The target is a bacterial carrier domain-containing protein.

Target sequence (residues cited without a prefix): MTDAQKTAALEIMDLFKQAIWEVDQKQLDDLELNHQISSLGIDSVAMLEVIGFLEDELEIHLPDEMLANVKTVGDLAMAVSKVRAAA

Starting antibody Fv (heavy chain H: and light chain L:, each numbered sequentially): VH: QVQLVQSGAEVKKPGASVKVSCKASGYTFTDDIMHWVRQAPGQGLEWMGETDALYDYITYNEKFKGKATMTRDTSTSTAYMELSSLRSEDTAVYYCTIDLRSIYALEYWGQGTLVTVSS VL: DIVMTQTPLSLSVTPGQPASISCRSSQSLVNFAGTNWLEWYLQKPGQSPKLLIYKASNRASGVPDRFSGSGSGTDFTLKISRVEAEDVGVYYCFQSYDDPYTFGQGTKLEIK

Predicted structure:
């Protein structure tokens, strides 16, 4: 993974933590890219709101097809990066 | 054509170590998620862990932490799994298998490596 | 850990007849995006496992259309509309929803 890719992934992870705080008032201190989203204690409705927050902040749209493949924080970061690269 | 070729069968004594190799070809060895799965004789399949080449993470099934060490050598497109302090219950066939991030499933499997631990 | 329970553990089928295998998980495998992280694998005698179905219902490349997967949440089914001799082996369901990822116990399919 290049330095630019690493920086982008960390930026997306920081924004993801911010979104979770804004949507669910949950503070995640030790989040890593390999963590399962299913293990974060965030229900599906809140998680969809978190996705909406990310889309608004980054002015992107994450297609349902891409979200269907997201299991980990890293998967989400990759989906965001692919959409941003195509824009 | 995607292919995973594993090292040959090993016979070890209790307390020894073994390193199983998995040589990959037919795809770029830097974006995949490689998993290791074991199968004790006459038993079912058991997931041991994964290495994510893109983000450089390793996730071990807690059961195998301290037993298994998973590594990669990108210059030879070869993954390794080392098992330490072998016991008779470590006797199994060990498979490497990959997820290429296309369908997000274990699409390609190595042929398996039998590791036998006996005194 | 998510426990995967298959039923039956063994079945014997006359060629040309249908077969059905159930897999139940101890917790839901559906993620926030509606994806069921449930896969089916076939291990033929003396061979490595081979992917049949991913995301509960999608056939992998090269898998005959007589194989179909269905279900959502905690209850999943693999169906073979007409069993052939080449379908003999052990079928495993597998969850890739949360670590550790886990397999069912396996269902051995034999020809009667």

All structures and changes in binding described here come from prediction, not measurement.

## Design 1: three light-chain aromatics

This design puts tryptophan in place of L:Phe32, threonine in place of L:Tyr97 and tryptophan in place of L:Tyr101. In the parent, the best design so far, L:Phe32 of CDR-L1 sits against Ile37, Ser44, Met47, Ile51, Leu67 and Val70. In CDR-L3, L:Tyr97 rests on Ser38 and L:Tyr101 hydrogen-bonds to Gln36.

The design ranks about level with the parent, which is kept. L:Trp32 covers much the same hydrophobic patch and adds hydrogen bonds, and L:Trp101 lies against Gln36. However, L:Thr97 loses Ser38 and L:Asp98 loses its bond to Ser39, so gains and losses may cancel.

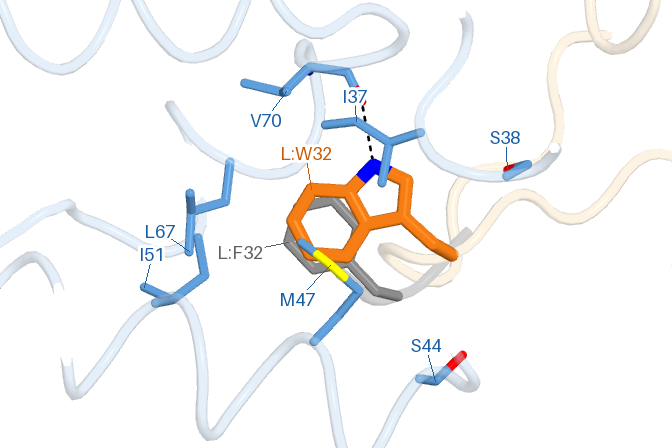
Tryptophan (new, orange) in place of L:Phe32 (old, gray), with target residues including Met47, Ile51 and Leu67 in blue. Here and below, any dashes link polar atoms that lie close in one sampled model; only those that persist from model to model count as bonds in the text.

## Design 2: L:Ala33

Leucine goes in place of L:Ala33, a CDR-L1 residue that touches Leu67.

The predicted effect is negative, and alanine stays. Leucine still meets Leu67, but neighboring L:Phe32 no longer does, and heavy-chain contacts with Leu33 and Met78 are lost. The larger side chain probably crowds this spot and shifts the fit.

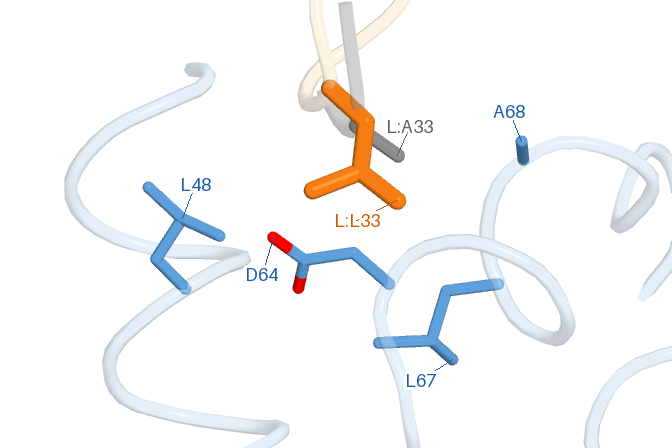
Leucine in place of L:Ala33, beside the target's Leu48, Asp64, Leu67 and Ala68.

## Design 3: L:Phe32, L:Ala33 and L:Ser96

The mutations are arginine in place of L:Phe32, tyrosine in place of L:Ala33 and glycine in place of L:Ser96. The first two positions cover the hydrophobic patch around Leu67, while the backbone of L:Ser96 in CDR-L3 hydrogen-bonds to Lys71.

The design ranks far lower and is dropped. No reliable bound arrangement emerges, so its contacts cannot be read. A charge in the hydrophobic patch and bulk beside it are plausible causes, but no mutation can be singled out.

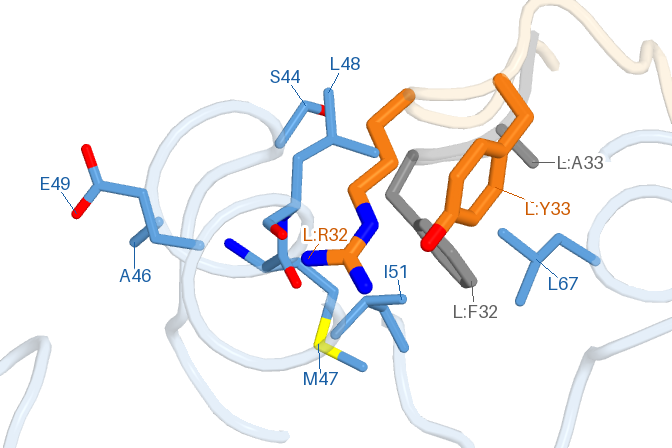
Arginine in place of L:Phe32 and tyrosine in place of L:Ala33, overlaid on the parent's pose near the target's Met47, Ile51 and Leu67.

## Design 4: H:Leu54 and L:Val30

Glutamine in place of H:Leu54 is paired with leucine in place of L:Val30. H:Leu54 in CDR-H2 only grazes Met1 and Met78, and L:Val30 in CDR-L1 makes no lasting target contact.

Predicted binding is essentially unchanged, so the parent stays. Neither new side chain engages the target further, which may explain the result. H:Arg101 loses its Asp75 salt bridge and Met78 contact at no evident net cost.

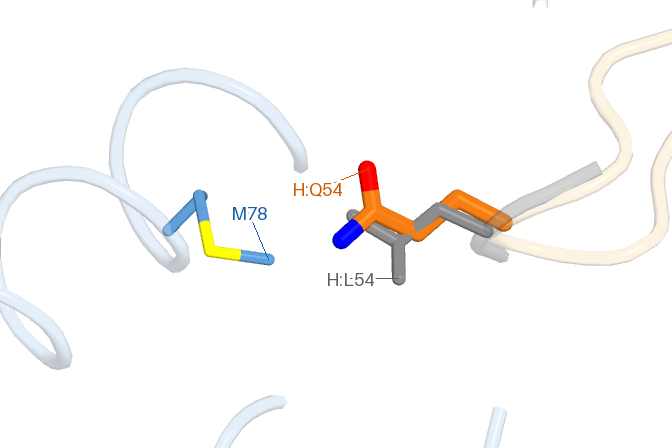
Glutamine in place of H:Leu54, near the target's Met78.

## Design 5: L:Tyr97

Phenylalanine in place of L:Tyr97 removes the hydroxyl from the ring that rests on Ser38.

The mutation is computed to be neutral and is not kept. Phenylalanine makes the same contact, suggesting that the hydroxyl contributes little.

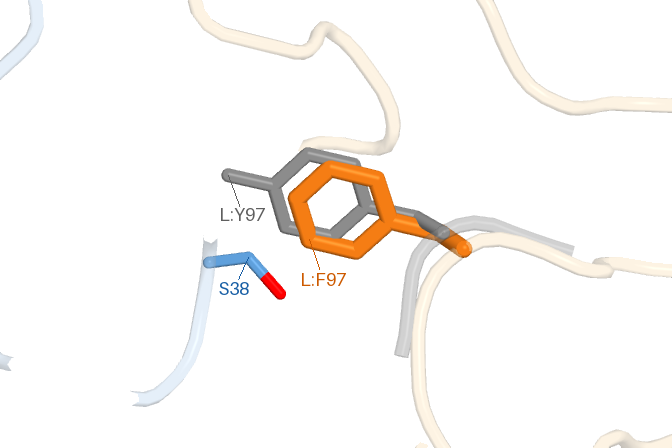
Phenylalanine in place of L:Tyr97, next to the target's Ser38.

## Design 6: H:Thr59 and L:Asp99

Here asparagine goes in place of H:Thr59 in CDR-H2, and tyrosine in place of L:Asp99 in CDR-L3. The old residues just brush Asn34 and Gln36, respectively.

The ranking hardly moves, and the parent is retained. H:Asn59 hydrogen-bonds to Asn34, L:Tyr99 leans on Gln36 and L:Tyr101 gains a bond to Lys71, but L:Phe32 loses Leu67. The new polar contacts may do little more than replace bonds to water.

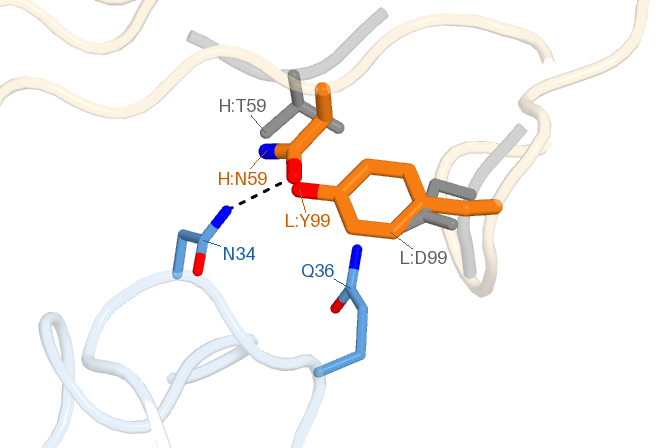
Tyrosine in place of L:Asp99 and asparagine in place of H:Thr59, with the target's Asn34 and Gln36.

## Design 7: H:Tyr55 and L:Tyr101

This design has arginine in place of H:Tyr55 and proline in place of L:Tyr101. H:Tyr55 in CDR-H2 lies against Met1, Leu33, Gly74 and Met78, hydrogen-bonding to the backbone of the last two. L:Tyr101 bonds to Gln36.

The modelled interface improves, and this becomes the parent. H:Arg55 keeps Met1 and Gly74 and takes over the Asp75 salt bridge from H:Arg101. L:Pro101 has no stable target contact, but L:Asp99 now bonds to Gln36. The gain could come from the new charge pairing, a reshaped CDR-L3, or both.

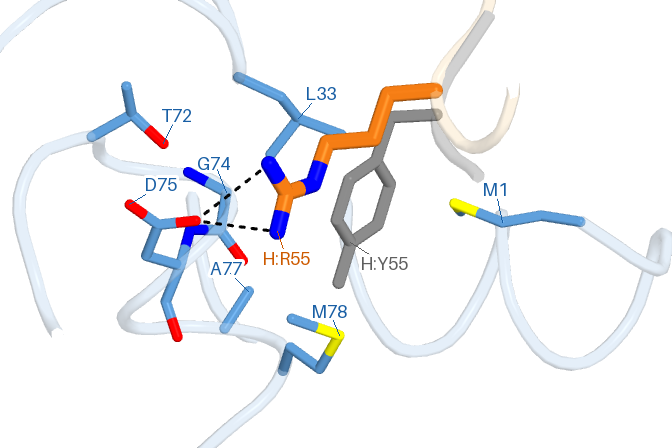
Arginine in place of H:Tyr55, among the target's Met1, Gly74, Asp75 and Met78.

## Design 8: H:Thr59 and L:Ser96

Glutamine in place of H:Thr59 comes with arginine in place of L:Ser96. The threonine skims Asn34, and the serine's backbone bonds to Lys71.

The result is expected to be a much weaker binder and is discarded. L:Arg96 keeps the backbone bond but brings a positive charge close to Lys71. H:Gln59 finds no steady partner, H:Arg55 loses its bond to Gly74, and H:Tyr57 loses packing against Glu32 and Leu33. Charge repulsion is a likely cause, though the glutamine may also disturb CDR-H2.

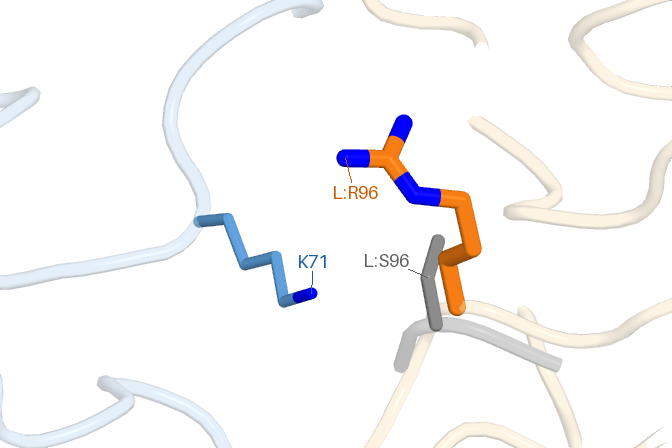
Arginine in place of L:Ser96, beside the target's Lys71.

## Design 9: L:Phe32

The sole mutation is leucine in place of L:Phe32, whose ring spans the patch that includes Met47, Ile51, Leu67 and Val70.

The modelled interface deteriorates sharply, so phenylalanine stays. Leucine reaches only Leu67, and new bonds from L:Asn31 to the backbone of Leu67 and Ala68 do not compensate. Hydrophobicity alone seems insufficient: the patch appears to need the reach and breadth of an aromatic ring.

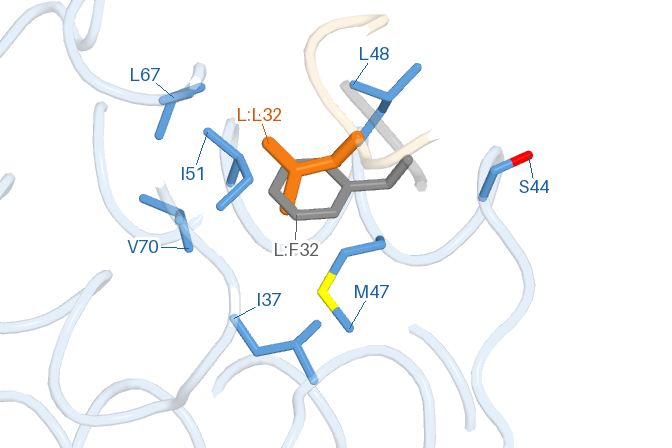
Leucine in place of L:Phe32, with the target's Met47, Ile51, Leu67 and Val70.

## Design 10: L:Ala33

Proline goes in place of L:Ala33, the small residue against Leu67.

This is computed to be strongly unfavorable, and the parent stands. Proline touches both Leu67 and Ala68, and only the contact of H:Tyr57 with Glu32 is lost, so the contacts do not explain the size of the drop. Proline's restricted backbone may strain the loop that presents L:Phe32.

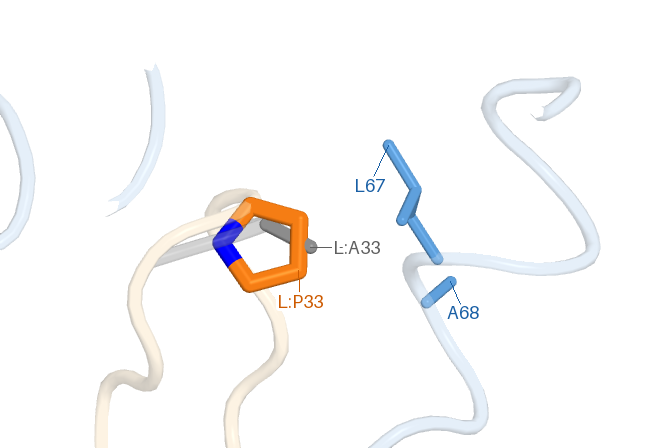
Proline in place of L:Ala33, by the target's Leu67 and Ala68.

## Design 11: L:Asp99

Arginine in place of L:Asp99 reverses the charge of a residue that touches and hydrogen-bonds to Gln36.

The design ranks higher and becomes the parent. L:Arg99 stays against Gln36, bonds to it through its own backbone and adds a bond to the backbone of Asn34, while L:Asp98 loses its bond to Ser39. Arginine's length and hydrogen-bond donors probably account for the gain, since tyrosine here in design 6 makes no such bonds.

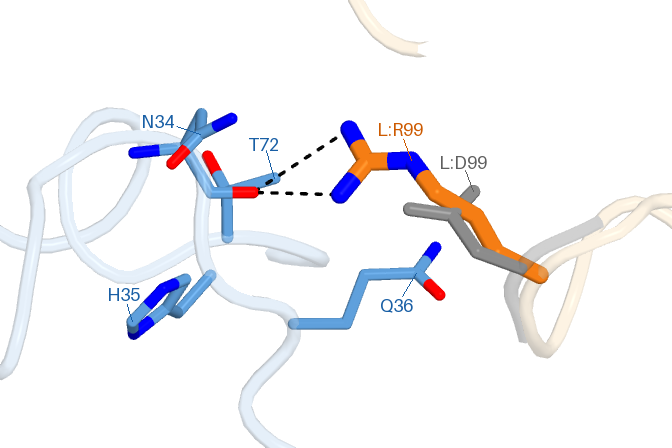
Arginine in place of L:Asp99, with the target's Asn34, His35, Gln36 and Thr72.

## Design 12: H:Arg55 and L:Phe32

The mutations are glycine in place of H:Arg55 and leucine in place of L:Phe32. The arginine contacts Met1 and Gly74 and pairs with Asp75, while the phenylalanine covers Ser44, Met47, Ile51, Leu67 and Val70.

The predicted effect is strongly negative, and neither is kept. H:Gly55 loses hold of the target and L:Leu32 again meets only Leu67. Salt bridges from H:Asp56 to Lys6 and H:Arg101 to Asp75 do not make up for this. Leucine alone is very costly in design 9, so glycine's share is unclear.

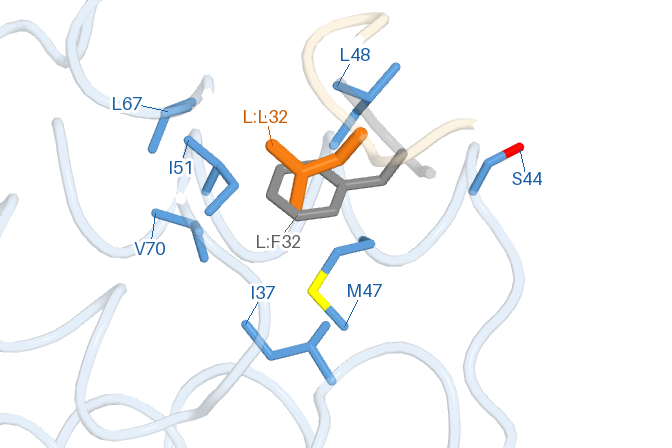
Leucine in place of L:Phe32, near the target's Ser44, Met47, Ile51 and Leu67.

## Design 13: L:Phe32 and L:Asp98

Leucine in place of L:Phe32 now accompanies glutamate in place of L:Asp98. In the parent, the ring fills the hydrophobic patch and the CDR-L3 aspartate hydrogen-bonds to Ser38.

The design ranks lower and is set aside. L:Leu32 touches only Ile37 and Leu67, and L:Glu98 loses the Ser38 bond, although L:Asn31 and L:Ala33 gain contacts. The missing ring is again the likely cause. The drop is milder than in design 9, but the parents differ, so glutamate cannot be credited.

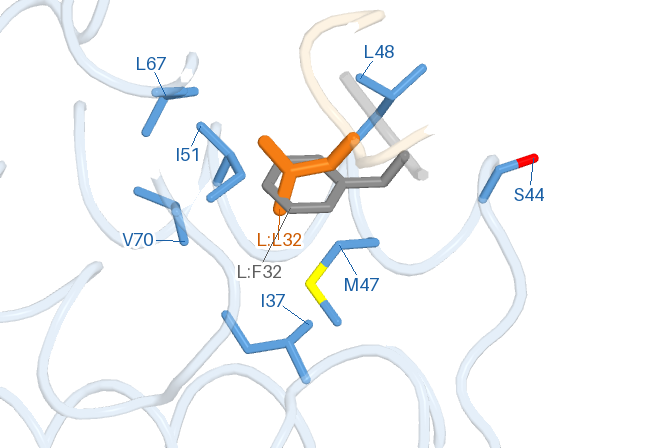
Leucine in place of L:Phe32, among the target's Ile37, Met47, Leu67 and Val70.

## Design 14: H:Tyr104

Lysine goes in place of H:Tyr104, a CDR-H3 residue resting on Asn69.

The predicted effect is negligible, and tyrosine is retained. Lysine keeps the Asn69 contact and adds a salt bridge to Asp75, while the backbone of H:Ser102 bonds to Asn69. The bridge may add little because Asp75 already has a partner in H:Arg55.

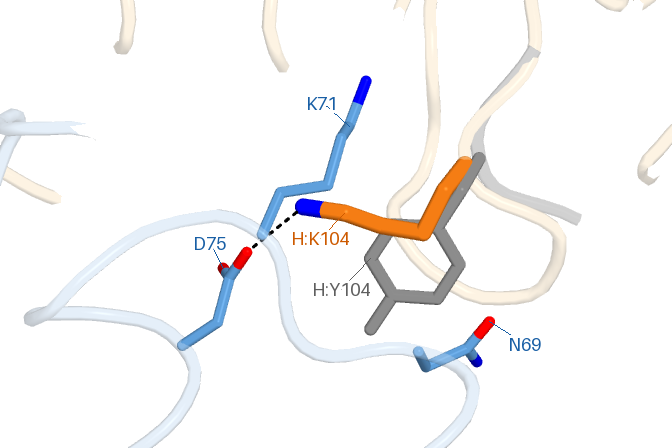
Lysine in place of H:Tyr104, with the target's Asn69, Lys71 and Asp75.

## Design 15: H:Leu54, H:Arg55 and L:Asn31

This design puts tryptophan in place of H:Leu54, tyrosine in place of H:Arg55 and aspartate in place of L:Asn31. In the parent, H:Leu54 touches Met1, H:Arg55 engages Met1, Gly74 and Asp75, and L:Asn31 bonds to the backbone of Val70.

The combination is computed to be favorable and is kept. H:Trp54 spreads over Met1, Gln5 and Met78, and the restored H:Tyr55 trades the salt bridge for contact with Leu33 and Met78. L:Asp31 only grazes Ser44 and Val70. Elsewhere, H:Arg101 regains Met78, L:Asp98 regains Ser39 and L:Lys55 bonds to the backbone of Ala68. Broader aromatic packing on the two methionines is a plausible reason, but no mutation is isolated.

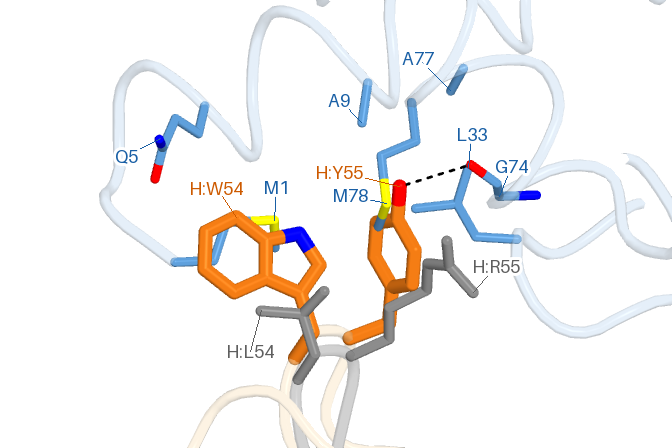
Tyrosine in place of H:Arg55 and tryptophan in place of H:Leu54, with the target's Met1, Gln5, Leu33 and Met78.

## What the predictions favor

Design 15 is the best overall and ranks far higher than the start. It carries H:Trp54, L:Asp31, L:Arg99 and L:Pro101, of which only L:Arg99 is tested alone.

Final sequence: VH: QVQLVQSGAEVKKPGASVKVSCKASGYTFTDDIMHWVRQAPGQGLEWMGETDAWYDYITYNEKFKGKATMTRDTSTSTAYMELSSLRSEDTAVYYCTIDLRSIYALEYWGQGTLVTVSS VL: DIVMTQTPLSLSVTPGQPASISCRSSQSLVDFAGTNWLEWYLQKPGQSPKLLIYKASNRASGVPDRFSGSGSGTDFTLKISRVEAEDVGVYYCFQSYDRPPTFGQGTKLEIK

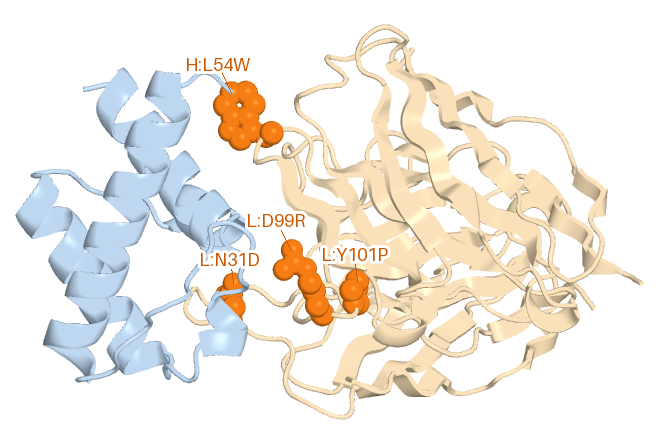
The final complex, with the target in pale blue, the binder in pale orange and side chains that differ from the start as orange spheres.

The predictions favor aromatic side chains on two hydrophobic areas of the target. L:Phe32 covers Met47, Ile51 and Val70, with small L:Ala33 beside it on Leu67. H:Trp54 and H:Tyr55 cover Met1 and Met78, and H:Tyr57 extends the interface along Glu32 to Asn34.

The polar surface suits hydrogen-bonding partners: a long donor such as L:Arg99 at Asn34 and Gln36, L:Asp98 at Ser39, L:Thr35 and L:Lys55 around Ala68 and Asn69, and the L:Ser96 backbone at Lys71. A salt bridge to Asp75 appears optional, and extra polar contacts often bring no predicted gain.

The clearest things to avoid are a smaller aliphatic side chain in place of L:Phe32 and bulk or proline in place of L:Ala33. With less certainty, the predictions also disfavor positive charge in the patch under L:Phe32 or next to the target's Lys71.